Q: What are the two sequences?

A: The target is sorting nexin-15: MSRQAKDDFLRHYTVSDPRTHPKGYTEYKVTAQFISKKDPEDVKEVVVWKRYSDFHKLHGDLAYTHRNLFRRLEEFPAFPRAQVFGRFEASVIEERRKGAEDLLRFTVHIPALNNSPQLKEFFRGGEVTRPSEASRDLHILPPPLIPTPLPTPPGSSLTSDLWQ

The starting minibinder is: GEEELIKEFLDEDNEEALRLFRKILRFFRRLFRRLRKRGLSKEEIFRIFKREARKFAKSSRDYRMFLRFLKRWIKRQ

Computed backbone of the complex, before any changes:
Amino acid sequence: MSRQAKDDFLRHYTVSDPRTHPKGYTEYKVTAQFISKKDPEDVKEVVVWKRYSDFHKLHGDLAYTHRNLFRRLEEFPAFPRAQVFGRFEASVIEERRKGAEDLLRFTVHIPALNNSPQLKEFFRGGEVTRPSEASRDLHILPPPLIPTPLPTPPGSSLTSDLWQ
Amino acid sequence: GEEELIKEFLDEDNEEALRLFRKILRFFRRLFRRLRKRGLSKEEIFRIFKREARKFAKSSRDYRMFLRFLKRWIKRQ
């Protein structure tokens, strides 16, 4: 990837809004916010919905990359272990949300992880939007624990341009 | 087969979860064999399984899902 195009954006990750997928598993809203260094009002968001196993795989892939490059395993963030029971407990859902968010935020300052093919693939097909001022004020309503309907329709995506 | 039931229940597609659940299922498989050898019907065995399942699944949602799995699993035996 071009160094200069890539370095023009600050990245900020959030993991939020856990919901129950129709198949019964918890899904999380994963938001990658890109803020132009040249024009801070130029903010784009990429949104994907991901489940625990997606984060577990990403964590393993990034841990492998990190170990091979830095040989300092104690600095890589831990991630919640797989569970047979308890996955519907609010504390487990929150622990997994925080672990996923910590993982993504860790990548921001490590170019080998931030630019990894695995992280790019994780966001493939994400909806690209421009946030409103209302979105920035942090919606305080609690996330629904069991949303039944699927979320918003797909919009046009520029995901590959943001990751180039 | 049994593997499909396990993956449907776990809803966590990874080897660690599968390994953990197979240990739990080994307990229920041994119990099933013992109780069948003593002449209990599948219905009587399921009643016992309900009591044992509470030791593993504490929340009501986990318990209901685990019982659904065990009921289907017993039918296949």

Q: Where do they meet?

A: The site spans the target's loop from Arg81 to Glu89, including the hydrophobic Val84, Phe85 and Phe88, and a more polar patch around Gly24, Tyr25, Arg51, Tyr52, Ser53 and His56. All structures here are modeled, so every effect on binding is a prediction. Each mutant is built on and compared with the reference, the best design so far.

Q: What does F9I do in the binder's first helix?

A: It is predicted to be harmless. Phe9 rests against the target's Phe85 and makes a backbone hydrogen bond to Arg87, whereas Ile9 only grazes Arg87. A new hydrogen bond from the binder's Asn14 to the target's His56 may compensate. The reference stays.

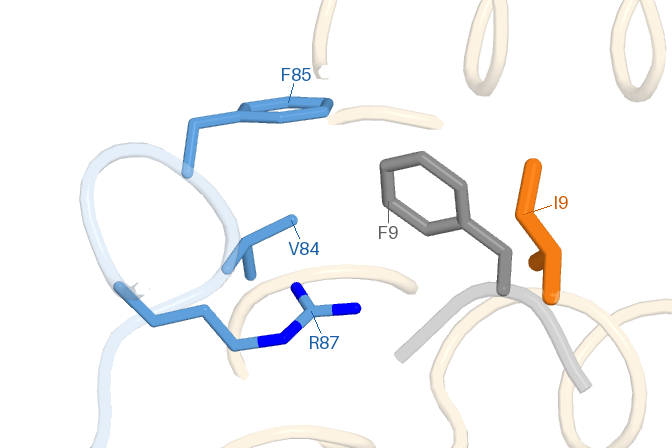
F9I near the target's Val84, Phe85 and Arg87, with the old side chain gray, the new one orange and target residues blue. These views use one predicted model apiece and draw its polar contacts as dashes; only those that persist from model to model count as bonds in the text.

Q: And F56R, in the third helix?

A: Computed binding goes up, making this the reference. Both side chains lie against the target's Phe85, but arginine can offer that ring a positive charge as well as an aliphatic stem. The gain could also be indirect: the binder's Phe9 shifts from Phe85 to Val84, and its Glu16 gains hydrogen bonds to the target's His56 and Ala82 backbone.

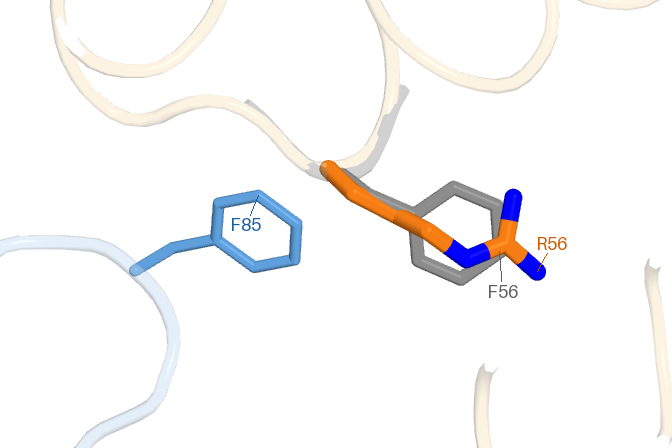
F56R beside the target's Phe85.

Q: What about F66T, in the fourth helix?

A: This mutant is predicted to bind worse and is dropped. Thr66 still reaches the target's Phe85, but a small, polar side chain probably covers the ring less well than phenylalanine.

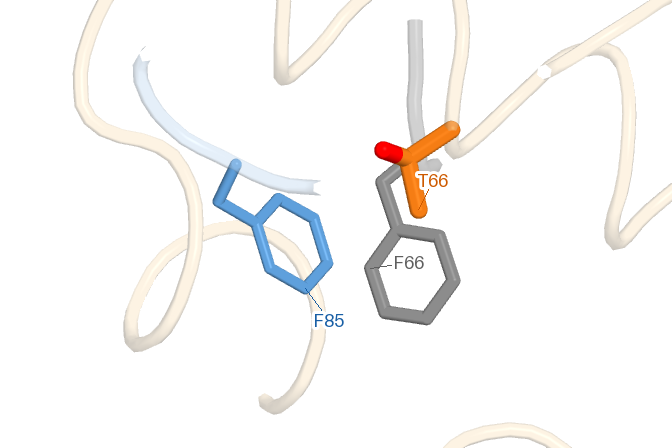
F66T beside the target's Phe85.

Q: How do N14V and M65L fare together?

A: Predicted affinity increases, and both enter the reference. In the binder's first loop, Asn14 touches the target's Ser53, while Val14 also reaches His56, plausibly offering a better nonpolar surface. Leu65, in the fourth helix, keeps methionine's contact with the target's Phe88. The binder's Asp11 also switches its salt bridge from Arg51 to Arg87. Neither substitution can be credited alone.

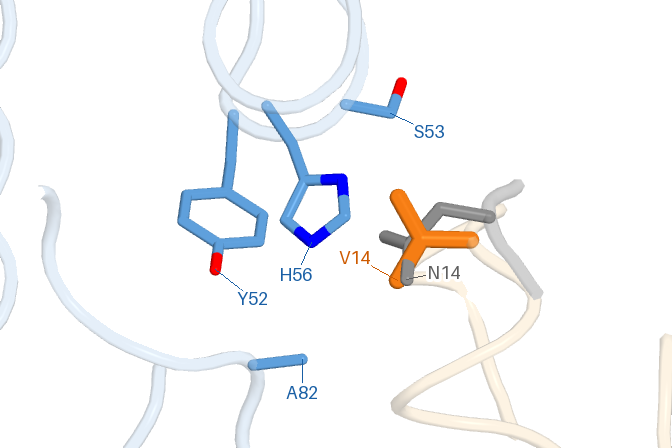
N14V near the target's Tyr52, Ser53, His56 and Ala82.

Q: What happens with F66H?

A: It is predicted to be very harmful and is discarded. Phe66 sits against the target's Phe85, but with histidine the complex cannot be placed reliably, so there are no new contacts to interpret. As with threonine, polarity may be the problem.

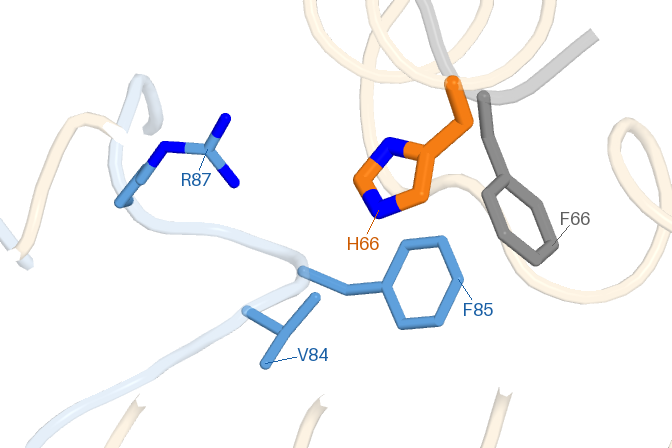
F66H near the target's Val84, Phe85 and Arg87.

Q: And D11M, in the first loop?

A: Computed binding goes up sharply, and Met11 joins the reference. It gives up aspartate's salt bridge with the target's Arg87, keeps the backbone hydrogen bond to Arg51 and settles against Gly24. Glycine leaves room that a long, nonpolar side chain may fill well. The binder's Leu10 and Glu12 also gain hydrogen bonds, to Arg87 and Ser53 respectively.

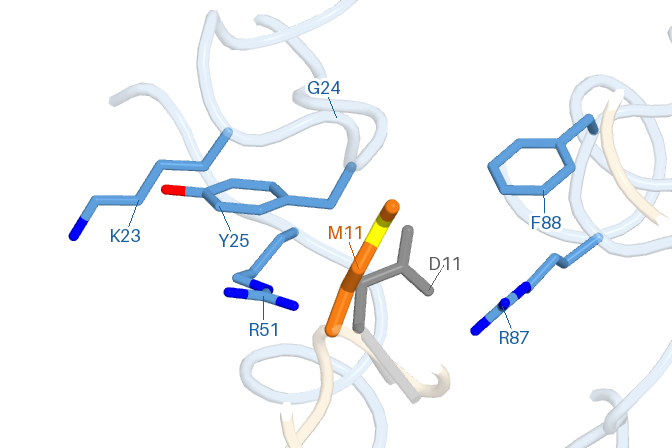
D11M among the target's Gly24, Tyr25, Arg51 and Arg87.

Q: What does M11V do?

A: Predicted affinity decreases, so methionine stays. Val11 keeps the backbone bond to the target's Arg51 but touches Tyr25 instead of Gly24, and the binder's Leu10 loses its bond to Arg87. Reach and flexibility seem to matter along with hydrophobicity.

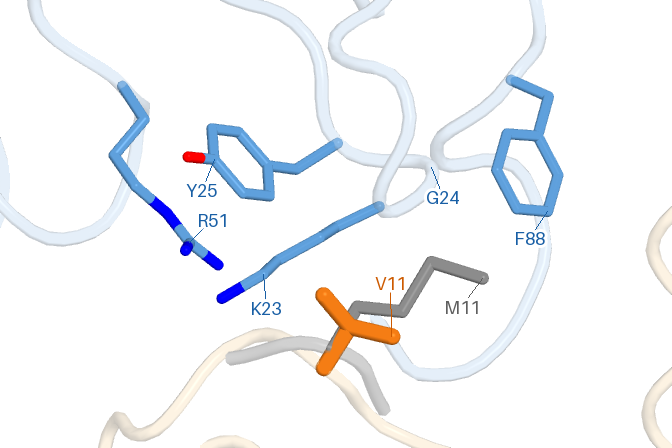
M11V near the target's Gly24, Tyr25 and Arg51.

Q: What about the reversal, R56F?

A: It is predicted to be harmful, and Arg56 is retained. Phenylalanine still meets the target's Phe85, but the hydrogen bonds from the binder's Leu10 to Arg87 and Glu12 to Ser53 disappear. Arginine thus comes out ahead in both backgrounds, perhaps through how it seats the whole binder.

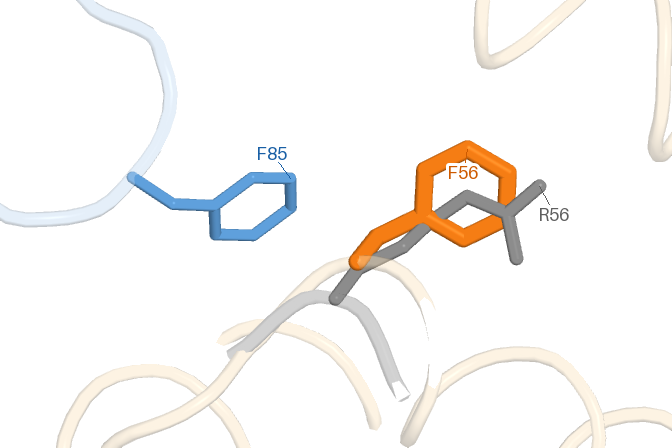
R56F beside the target's Phe85.

Q: How about E12D with D62S?

A: Computed binding is essentially unchanged, as is the reference. In the first loop, Glu12 contacts the target's Tyr52 and bonds to the Ser53 backbone, while Asp12 only brushes Arg51 and Ser53. In the fourth helix, Ser62 trades aspartate's packing against the target's Phe85 and Phe88, and its bond to Gly86, for a bond to the Phe85 backbone. New contacts from the binder's Met11 to Phe88 and Val14 to Tyr52 may offset the losses.

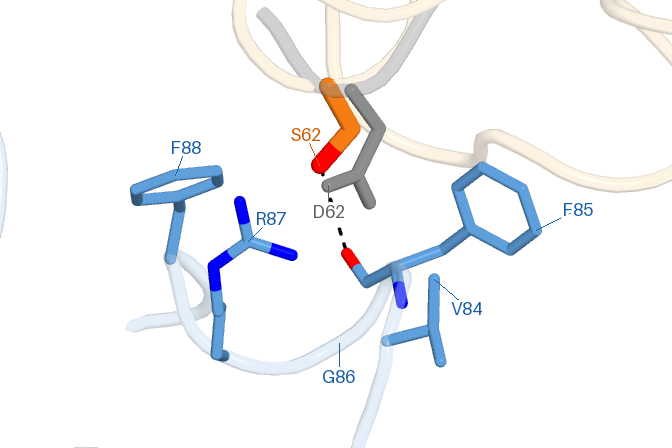
D62S beside the target's Phe85, Gly86 and Phe88.

Q: And E12R with K58E?

A: The pair is predicted to bind far worse and is set aside. Glu12 contacts the target's Tyr52 and Ser53, and Lys58, in the loop after the binder's third helix, lies against Phe85 and Gly86. The mutant has no dependable modeled arrangement. Arg12 might be repelled by the target's Arg51, or Glu58 by its Glu89, but either charge reversal could be responsible.

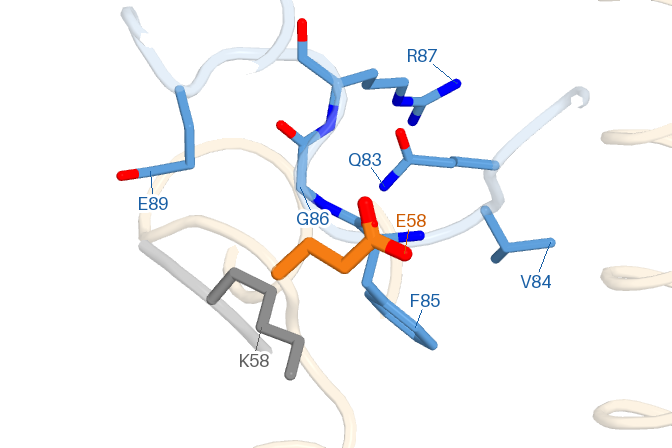
K58E, overlaid on the reference pose, near the target's Phe85, Gly86 and Glu89.

Q: What comes of E12D, D13P and S59G together?

A: This mutant is predicted to bind better and becomes the reference. Asp12 nestles against the target's Tyr25, Arg51 and Ser53, forming a salt bridge with Arg51 and hydrogen bonds to Ser53 and the backbones of Tyr52 and Ser53. Pro13 just skims Ser53, where Asp13 had no lasting contact, and Gly59, like the serine before it, stays at the fringe near the target's Glu89. Since Asp12 lacked this network when paired with D62S, proline may be shaping the loop for it, though no mutant isolates that effect.

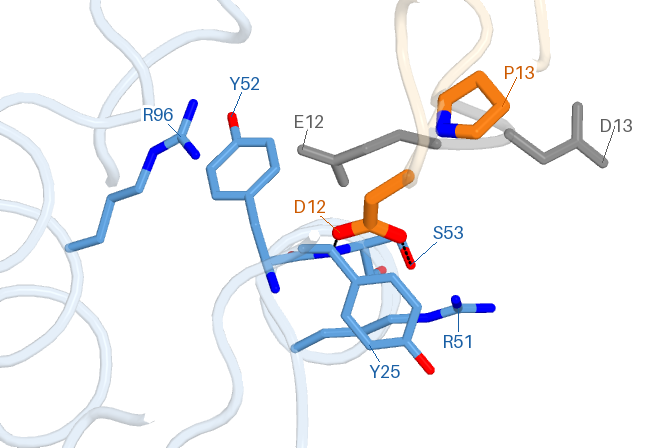
E12D and D13P near the target's Tyr25, Arg51, Tyr52 and Ser53.

Q: What about M11E with D12E?

A: Computed binding goes down steeply, and neither is kept. Glu11 still touches the target's Gly24 and gains a backbone bond to Arg51, but loses methionine's contact with Phe88. Glu12 only grazes Arg51, and aspartate's network is gone. The extra methylene may carry the carboxylate past its partners, although both substitutions could contribute.

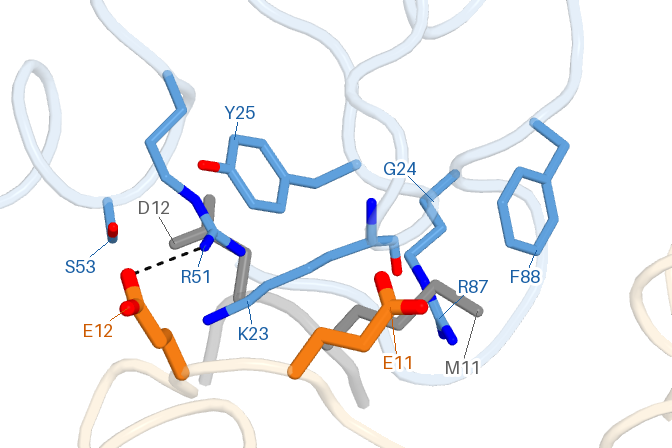
M11E and D12E near the target's Gly24, Arg51, Ser53 and Phe88.

Q: How does D62W fare?

A: Predicted affinity decreases greatly, so Asp62 stays. Tryptophan keeps contact with the target's Phe85 and Phe88 and bonds to the Phe85 backbone, but loses the Gly86 bond and the Arg87 salt bridge that aspartate makes in this reference. The binder's Phe9, Ile24 and Lys58 also lose contacts along that loop. Since serine was tolerated alongside E12D, bulk is a likelier cause than lost charge.

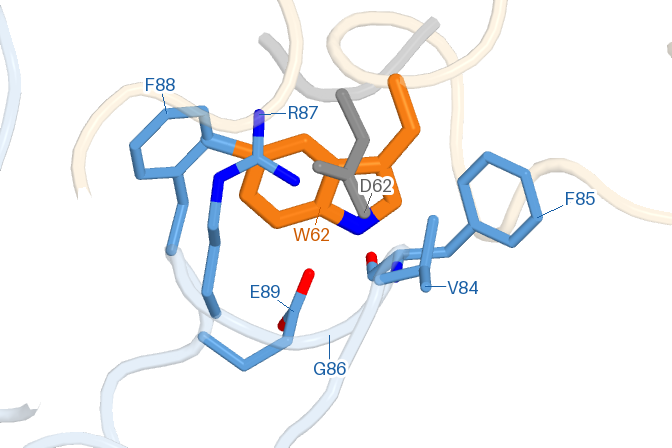
D62W beside the target's Phe85, Gly86, Arg87 and Phe88.

Q: And D12E, V14T and R56F combined?

A: They are predicted to be very harmful, and the reference stands. Glu12 again loses aspartate's network, keeping only faint contact with the target's Arg51 and Ser53. Thr14 preserves valine's contacts with Tyr52, Ser53 and His56, and Phe56 still meets the target's Phe85. R56F is unfavorable alone and D12E is also suspect, so threonine's effect remains unclear.

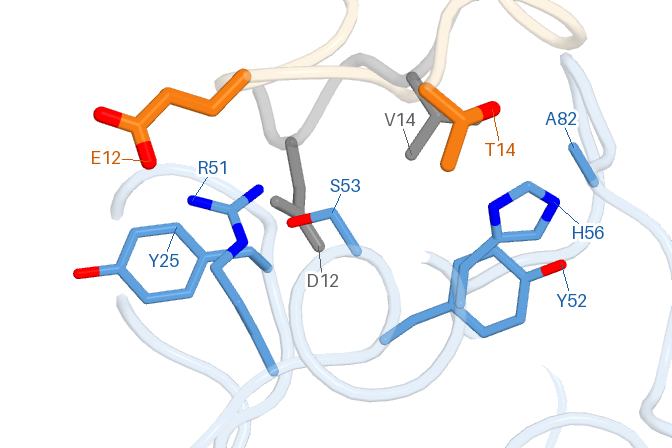
D12E and V14T near the target's Arg51, Tyr52, Ser53 and His56.

Q: What do L10E and F66L do?

A: Computed binding goes down, and the mutant is dropped. Glu10, in the first helix, keeps the backbone bond to the target's Arg87 but loses leucine's hydrophobic contact with Val84. Leu66 still touches Phe85, presumably covering less of it, and the binder's Met11 loses Gly24 and Phe88. Either substitution could account for the decline.

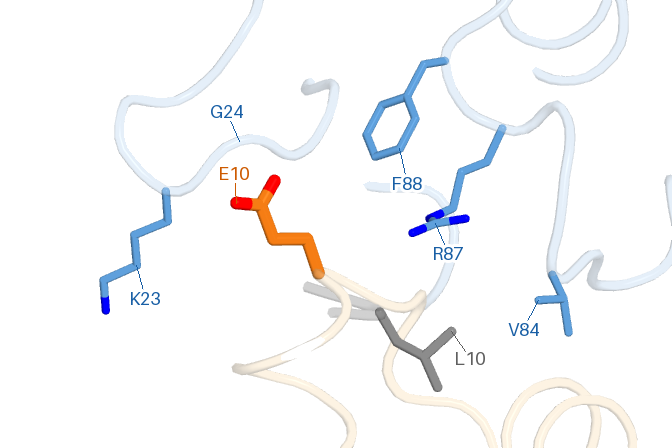
L10E near the target's Val84, Arg87 and Phe88.

Q: Which design comes out best overall?

A: It carries D11M, E12D, D13P, N14V, F56R, S59G and M65L, and is predicted to bind far better than the start, with a confidently modeled interface: GEEELIKEFLMDPVEEALRLFRKILRFFRRLFRRLRKRGLSKEEIFRIFKREARKRAKGSRDYRLFLRFLKRWIKRQ

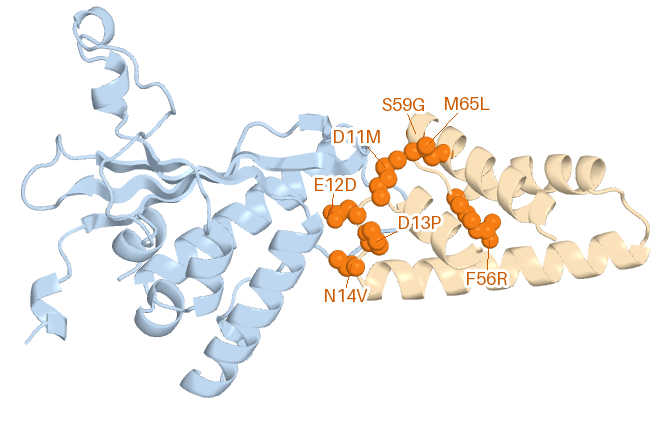
The final complex, with the target pale blue, the binder pale orange and side chains that differ from the start as orange spheres.

Q: What does this target want from a binder?

A: The predictions favor nonpolar cover for the target's loop: the binder's Leu10, Phe21 and Ile24 at Val84, Phe66 at Phe85, and Leu65 at Phe88. Around Phe85 they also favor arginine at binder position 56 and a compact polar residue at 62, while position 9 tolerates isoleucine.

In the binder's first loop, they favor a long, nonpolar Met11 against the target's Gly24 and Phe88, and a short, acidic Asp12 at Arg51 and Ser53. Pro13 and Val14 accompany these, though neither is assessed alone.

They disfavor polar residues at binder position 66, tryptophan at 62, phenylalanine at 56, and valine or aspartate at 11. Lengthening Asp12 in the final loop, reversing the charges at 12 and 58, and placing glutamate at 10 or 11 also look risky, though that evidence comes only from combined substitutions.